An aspartate on a helix of the target, a DUF465 domain-containing protein from Sphingomonadales, sits ringed by tyrosine and arginine side chains of an antibody Fv. All structures and outcomes here come from computational prediction, with no laboratory measurement behind them.

Target: MSELGHDLHALFPAQREILHALKLESAHYRFLADRHHELAQQISRIEGGLDAASDDRLEDLKKQRLTLLDEVAEMIADRQDV

Starting Fv: VH: QVELVQSGAEVKKPGESLKISCKGSGYNFEKSSIGWVRQAPGKGLEWMGIIYPRYDLIRYSPSFQGQVTISADKSISTAYLQWSSLKASDTAMYYCARRTTHPYRRAFGYWGQGTLVTVSS VL: DIALTQPASVSGSPGQSITISCTGTSSDVIRLDLVSWYQQHPGKAPKLMIYEVSKRPSGVSNRFSGSKSGNTASLTISGLQAEDEADYYCSSSVDPLQPLVFGGGTKLTVL

In silico complex, binder last:
């Protein structure tokens, strides 16, 4: 529970209060945080040599991660405009 | 003013190629996904695939994987749907739609007018 | 597989309320917290009526409301009017880039 979105807090350190509120209030944010964590772990294992993957597969995982980060950034911006 | 403008109606024969377009304006084109939706005459909506232009990330419905090509040109804010060899069963209305995170989270809030494709001998 | 099941048709008289159901399969891949509803009149593009289960876009009448219970989302139209006669589709997805799923559509007839 308290660790969900930990890596997102490191990526958005100035918006930790907003991320905390999203964690409590938004099922969609919790889903994004979980998926981001899974992608980050997959990428880390491949880059560290623990898992094998083609260059195309690794690139696809990185694109997915960046796309999730763009969505998190949009959720943060929406809440700041309120 | 968000607007999606699609290319005009097409009448084609089986075996011909086709590339139709969807030009977006009034928003940050590269940061919004564009989906393609087919509607055969008298039938329901079928999702074909989606592209996130910023990273060129594309996903296809299993029914359309290998059947069409989705692409985008960010420099002119345009998404494309392309067939290498049309079949009579490709006769349908084709819509593009913008799927956003704001204001209408994860919904298709903005639709093109549709491109009617007719494929007949 | 991912499926959203809708009744093929529903009907009601002017002034009545009707409800259109959208049921996910037993699969856990359907995000019912992200259901959207679309209205389509003949020859026209679909129009977003409800997003995130129950929210209305700007310009959509408050006669349209959405809800969910279990694996079923519902669109309710109160005070039926002749212009409500159209096809209605539900849609949802599991994550940002996974395939969308549309329900099969429901034809609403206003008697």
């Amino acid at each position: 529970m308290s660790e969900l979105g930990h890596d997102l807090h490191a990526l958005f350190p100035a918006q930790r209060e907003i991320l905390h509120a999203l964690k409590l209030e938004s099922a969609h944010y919790r889903f994004l945080a979980d998926r981001h964590h899974e992608l980050a772990q997959q990428i880390s294992r491949i880059e560290g040599g623990l898992d094998a993957a083609s260059d195309d597969r690794l690139e696809d995982l990185k694109k997915q991660r960046l796309t999730l980060l763009d969505e998190v950034a949009e959720m943060i911006a929406d809440r700041q405009d309120v | 003013q968000v607007e999606l403008v699609q290319s005009g109606a097409e009448v084609k024969k089986p075996g011909e190629s086709l590339k139709i377009s969807c030009k977006g304006s009034g928003y940050n084109f590269e940061k919004s996904s564009i989906g393609w939706v087919r509607q055969a005459p008298g039938k329901g909506l079928e999702w074909m695939g989606i592209i996130y232009p910023r990273y060129d990330l594309i996903r296809y419905s299993p029914s359309f994987q290998g059947q069409v090509t989705i692409s985008a040109d960010k420099s002119i804010s345009t998404a494309y749907l392309q067939w290498s060899s049309l079949k009579a069963s490709d006769t349908a209305m084709y819509y593009c739609a913008r799927r956003t995170t704001h204001p209408y989270r994860r919904a298709f809030g903005y639709w093109g007018q549709g491109t009617l494709v007719t494929v007949s001998s | 597989d991912i499926a959203l099941t809708q009744p093929a048709s529903v009907s009601g008289s002017p002034g009545q309320s009707i409800t259109i159901s959208c049921t996910g399969t037993s699969s856990d891949v359907i995000r019912l917290d992200l259901v959207s509803w679309y209205q389509q009149h003949p020859g026209k593009a679909p129009k977003l009526m409800i997003y995130e289960v129950s929210k209305r876009p700007s310009g959509v009448s408050n006669r349209f409301s959405g809800s969910k219970s279990g694996n079923t989302a519902s669109l309710t139209i109160s005070g039926l009017q002749a212009e409500d006669e159209a096809d209605y589709y539900c849609s949802s997805s599991v994550d940002p880039l996974q395939p969308l799923v549309f329900g099969g559509g429901t034809k609403l007839t206003v008697l």

HC and LC mark the antibody's heavy and light chains, each numbered sequentially; unmarked residues belong to the target. The aspartate, Asp70, meets HC Tyr52, HC Arg54 and HC Tyr55 of CDR-H2. CDR-H3 faces Glu71, Glu74 and Asp78, while the light chain covers His28, Phe31 and Arg35. This design is the first lead.

## Lysine at HC 54

HC p.Arg54Lys leaves predicted affinity essentially unchanged. Lysine, like arginine, lies against Asp70 and forms a salt bridge with it, suggesting that either positive group serves. The current lead keeps arginine.

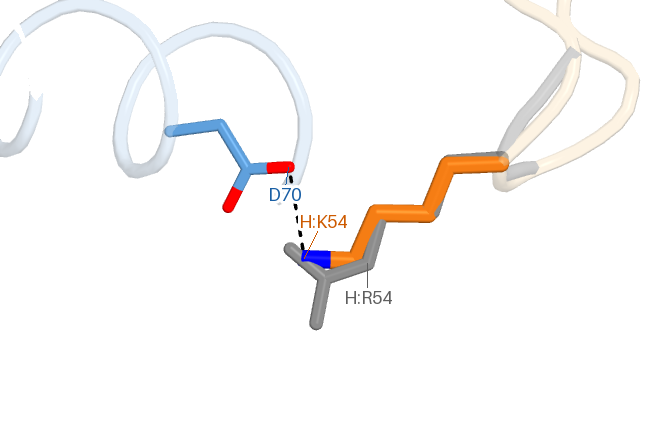
HC p.Arg54Lys beside Asp70, with the old side chain gray, the new one orange and the target residue blue. These views use one predicted model apiece and draw its polar contacts as dashes; the description keeps to bonds found in a majority of the models.

## Arginine at LC 96

LC p.Pro96Arg is predicted to weaken binding greatly. The CDR-L3 proline rests on Leu32 and Leu68, a nonpolar surface probably ill suited to a long, charged side chain. The variant cannot be placed reliably on the target.

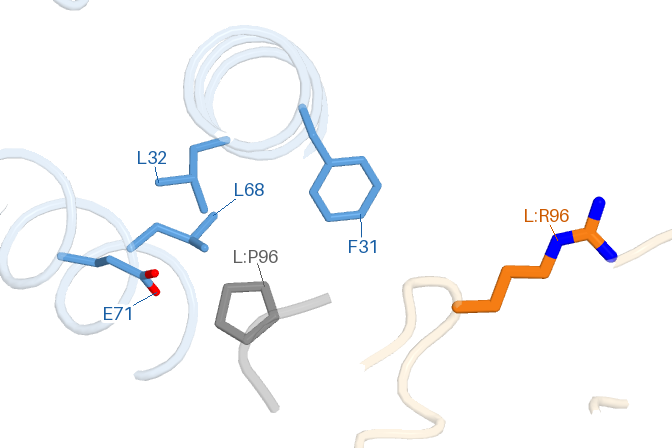
LC p.Pro96Arg overlaid on the earlier pose, with Phe31, Leu32, Leu68 and Glu71.

## Serine and valine in CDR-L3

With LC p.Asp95Ser + LC p.Leu97Val, predicted affinity falls steeply. In the current lead, LC Asp95 touches Phe31 and pairs with Arg35, while LC Leu97 meets Gln64 and Thr67. No dependable complex emerges, and the lost charge, the shorter nonpolar side chain or both could be responsible.

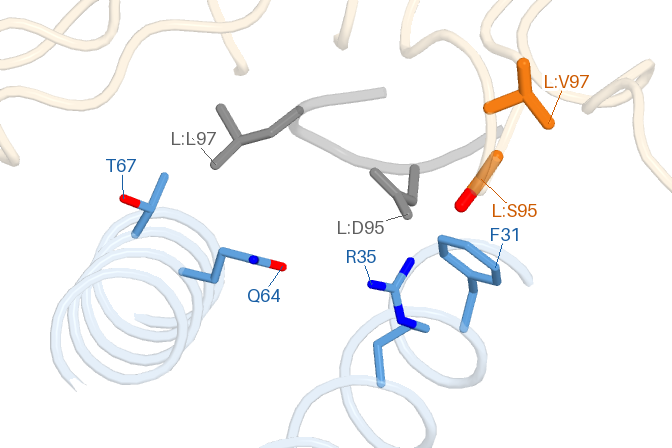
LC p.Asp95Ser + LC p.Leu97Val on the earlier pose, with Phe31, Arg35, Gln64 and Thr67.

## Two light-chain aspartates

LC p.Asp33Thr + LC p.Asp95Trp sharply lowers predicted affinity. LC Asp33, in CDR-L1, only grazes Ala27 and His28, so suspicion falls on the bulky tryptophan, which cannot form the Arg35 salt bridge. The substitutions are not separated, however, and the new geometry is uncertain.

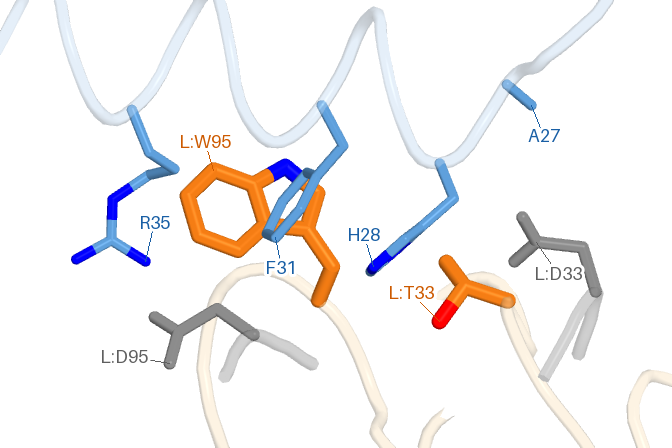
LC p.Asp33Thr + LC p.Asp95Trp on the earlier pose, with Ala27, His28, Phe31 and Arg35.

## Glycine at HC 106

HC p.Arg106Gly is predicted to strengthen binding and becomes the current lead. The CDR-H3 arginine lies against His28 and pairs with Glu71, whereas glycine makes no lasting contact. Elsewhere, HC Arg59 gains Gln64 and HC Thr101 loses Glu74. These contacts hardly explain the gain; relief of crowding in the loop is one possibility.

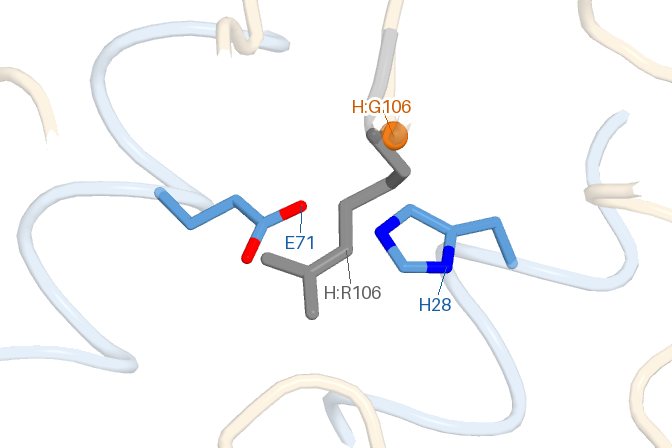
HC p.Arg106Gly with His28 and Glu71.

## Leucine at HC 54

Predicted affinity drops heavily with HC p.Arg54Leu. Leucine offers neither charge nor hydrogen bonds to replace arginine's salt bridge with Asp70, which plausibly explains why the variant finds no convincing binding mode.

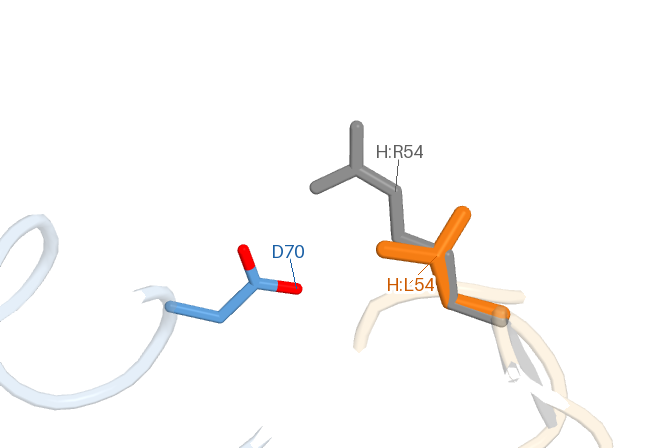
HC p.Arg54Leu on the earlier pose, with Asp70.

## Histidine at HC 54

HC p.Arg54His is predicted to weaken binding. The Asp70 salt bridge disappears and the antibody shifts, leaving histidine just brushing Ser44. HC Tyr52 loses its packing against Asp70, as does HC Tyr55 against Lys63 and Thr67. Shorter and mostly neutral, histidine apparently cannot anchor the loop as arginine and lysine do.

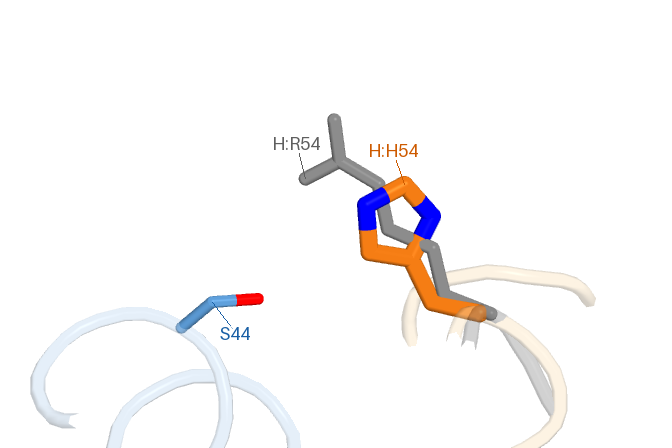
HC p.Arg54His with Ser44, the old binder overlaid on the new pose.

## Paired heavy-chain substitutions

For HC p.Arg54His + HC p.Thr101Asn, predicted affinity falls. The antibody docks differently, with histidine again near Ser44 instead of Asp70. Where the CDR-H3 threonine touches Glu71, asparagine meets Ile46 and Glu47, forming a backbone-to-backbone hydrogen bond with the latter. Histidine alone is already unfavorable, so asparagine's share is unclear.

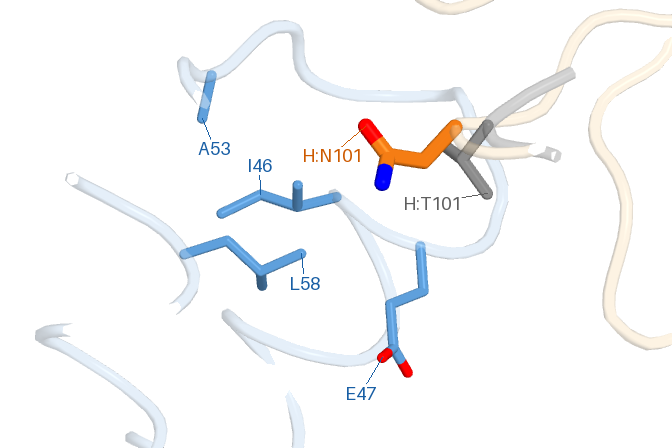
HC p.Thr101Asn with Ile46, Glu47, Ala53 and Leu58, the old binder overlaid on the new pose.

## Glutamine at LC 97

LC p.Leu97Gln causes a large fall in predicted affinity. Leucine sits against Thr67 in the current lead, while glutamine's contacts cannot be assigned with confidence. Their sizes are similar, so the position probably needs nonpolar character.

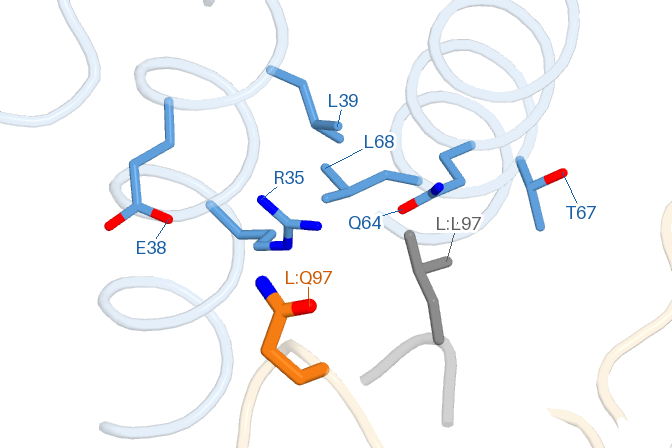
LC p.Leu97Gln on the earlier pose, with neighbors including Arg35, Gln64, Thr67 and Leu68.

## HC 52 with LC 96

HC p.Tyr52Asp + LC p.Pro96Leu is predicted to weaken binding severely. The tyrosine covers Thr67 and hydrogen-bonds to Asp70, and the proline fits against Phe31 and Leu32. Aspartate may repel Asp70 and leucine may reshape CDR-L3, but neither effect is isolated and no trustworthy structure results.

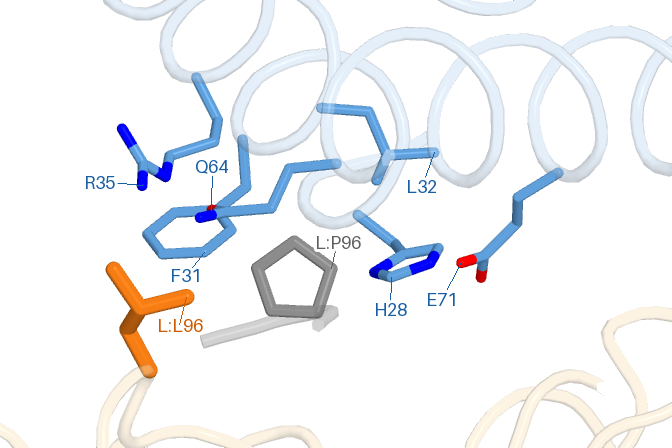
LC p.Pro96Leu on the earlier pose, with neighbors including Phe31, Leu32 and Arg35.

## HC 31 with LC 95

Predicted affinity is far lower for HC p.Lys31Asp + LC p.Asp95Ile. The CDR-H1 lysine skims Asp70 and Glu74, likely poor neighbors for another acid, and isoleucine cannot pair with Arg35. The variant's placement is unresolved. Each replacement of LC Asp95 has fared badly, though always alongside another substitution.

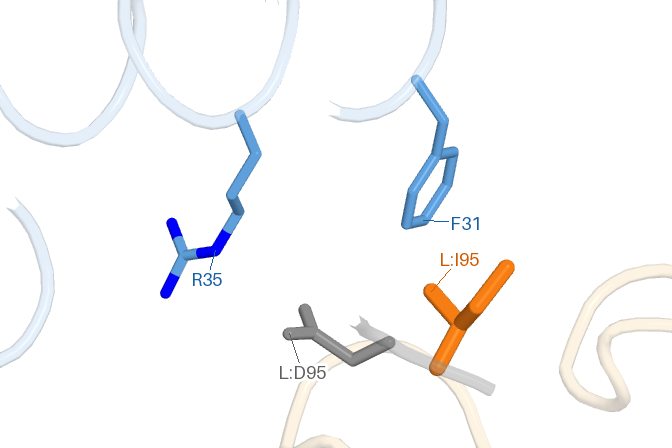
LC p.Asp95Ile on the earlier pose, with Phe31 and Arg35.

## Asparagine at HC 55

HC p.Tyr55Asn lowers predicted affinity. Tyrosine spreads across Lys63, Leu66, Thr67 and Asp70, hydrogen-bonding to the last. Asparagine hydrogen-bonds to Thr67 and Asp70 but gives up that packing, and HC Tyr52 also loses its hold on Asp70. Polar bonds alone seem unable to replace the ring's broad face.

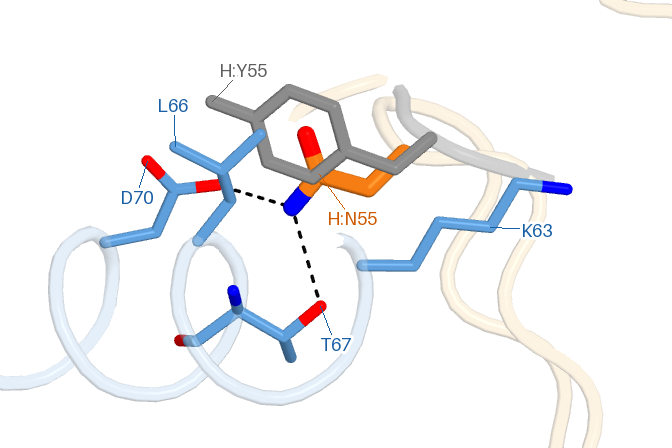
HC p.Tyr55Asn with Lys63, Leu66, Thr67 and Asp70.

## Threonine in both chains

HC p.Tyr55Thr + LC p.Pro96Thr is predicted to weaken binding greatly. HC Thr55 still touches Leu66 and hydrogen-bonds to Thr67, but no longer reaches Lys63 or Asp70. LC Thr96 keeps Leu32 and loses Phe31. Coverage shrinks in both regions, and either loss may contribute.

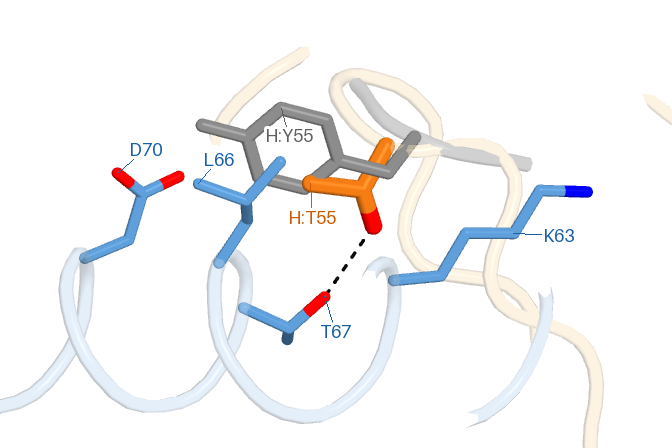
HC p.Tyr55Thr with Lys63, Leu66, Thr67 and Asp70.

## Histidine at HC 101

With HC p.Thr101His, predicted affinity falls. Threonine's contact with Glu71 gives way to a different binding mode, in which histidine meets Ile46, Glu47 and Leu58 and hydrogen-bonds to Asp55 and, backbone to backbone, Glu47. The asparagine variant also relocates, hinting that larger side chains fit poorly at the original site.

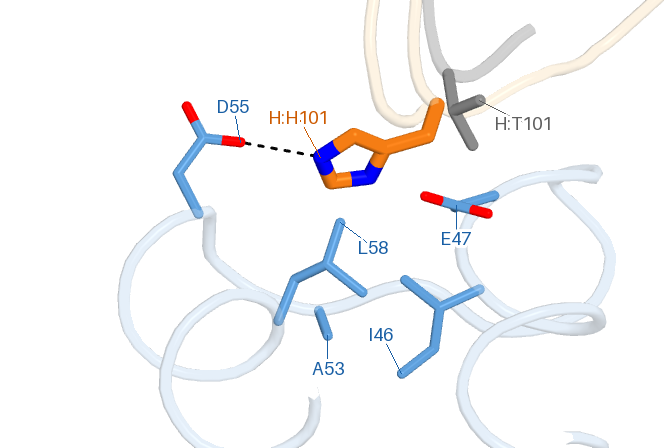
HC p.Thr101His with Ile46, Glu47, Asp55 and Leu58, the old binder overlaid on the new pose.

## Glycine at LC 100

Predicted affinity rises with LC p.Leu100Gly, which joins HC p.Arg106Gly in the current lead. Neither residue at this CDR-L3 position holds a persistent target contact, yet HC Thr101 regains Glu74 and LC Leu32 reaches Ala27. The effect appears indirect, perhaps a resettling of neighboring loops.

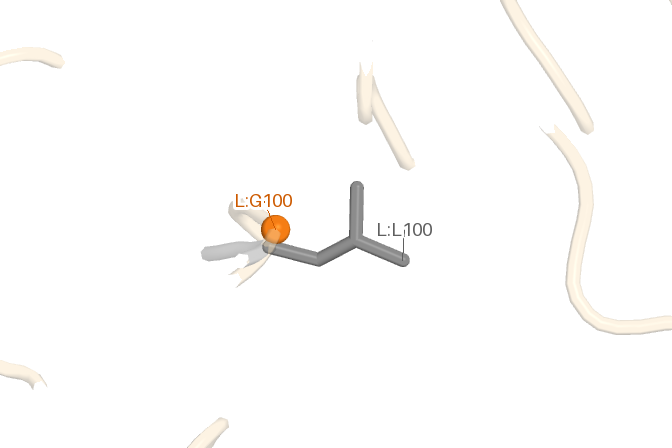
LC p.Leu100Gly, with no target residue near enough to draw.

## HC 105 with LC 94

HC p.Arg105Pro + LC p.Val94Ala is predicted to strengthen binding, and both substitutions are kept. In CDR-H3, proline surrenders arginine's salt bridge with Asp78, retains Met75 and adds His28. In CDR-L3, alanine only grazes Phe31, where valine rests against it.

Around them, HC Thr101 trades Glu74 for Glu71, LC Asp33 replaces LC Leu32 at Ala27, and LC Arg31 replaces LC Asp95 at Phe31. Compact side chains may improve the overall fit, but neither substitution can be credited alone.

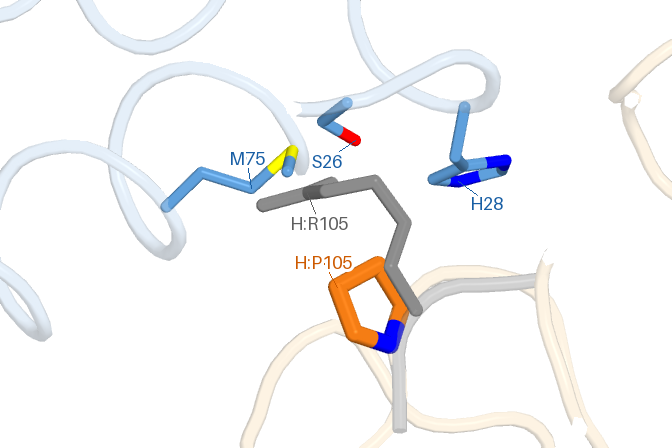
HC p.Arg105Pro with Ser26, His28 and Met75, the old binder overlaid on the new pose.

## What the target favors

The best design carries HC p.Arg105Pro + HC p.Arg106Gly + LC p.Val94Ala + LC p.Leu100Gly. Its interface is confidently modelled, and its predicted affinity is far above that of the start.

Final Fv: VH: QVELVQSGAEVKKPGESLKISCKGSGYNFEKSSIGWVRQAPGKGLEWMGIIYPRYDLIRYSPSFQGQVTISADKSISTAYLQWSSLKASDTAMYYCARRTTHPYPGAFGYWGQGTLVTVSS VL: DIALTQPASVSGSPGQSITISCTGTSSDVIRLDLVSWYQQHPGKAPKLMIYEVSKRPSGVSNRFSGSKSGNTASLTISGLQAEDEADYYCSSSADPLQPGVFGGGTKLTVL

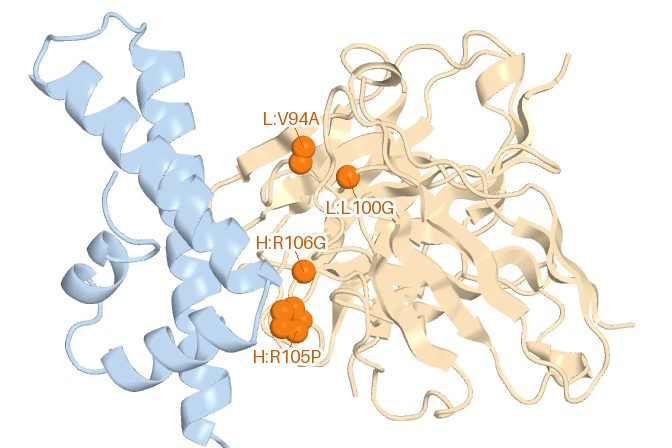
The final complex, with the target pale blue, the binder pale orange and side chains that differ from the start as orange spheres.

The predictions favor a long, positive side chain at HC 54 to pair with Asp70, flanked by tyrosine at HC 55 and probably at HC 52. On the light chain, they favor proline at LC 96 against Phe31, Leu32 and Leu68, leucine at LC 97 against Thr67 and, less certainly, aspartate at LC 95 opposite Arg35.

Around these anchors, small residues are preferred: threonine at HC 101, glycine at HC 106 and LC 100, and proline at HC 105 together with alanine at LC 94. The starting salt bridges from CDR-H3 appear dispensable, unlike the one to Asp70. The predictions argue against neutralizing HC 54, removing the ring at HC 55, enlarging HC 101, or placing polar or charged side chains at LC 96 and LC 97.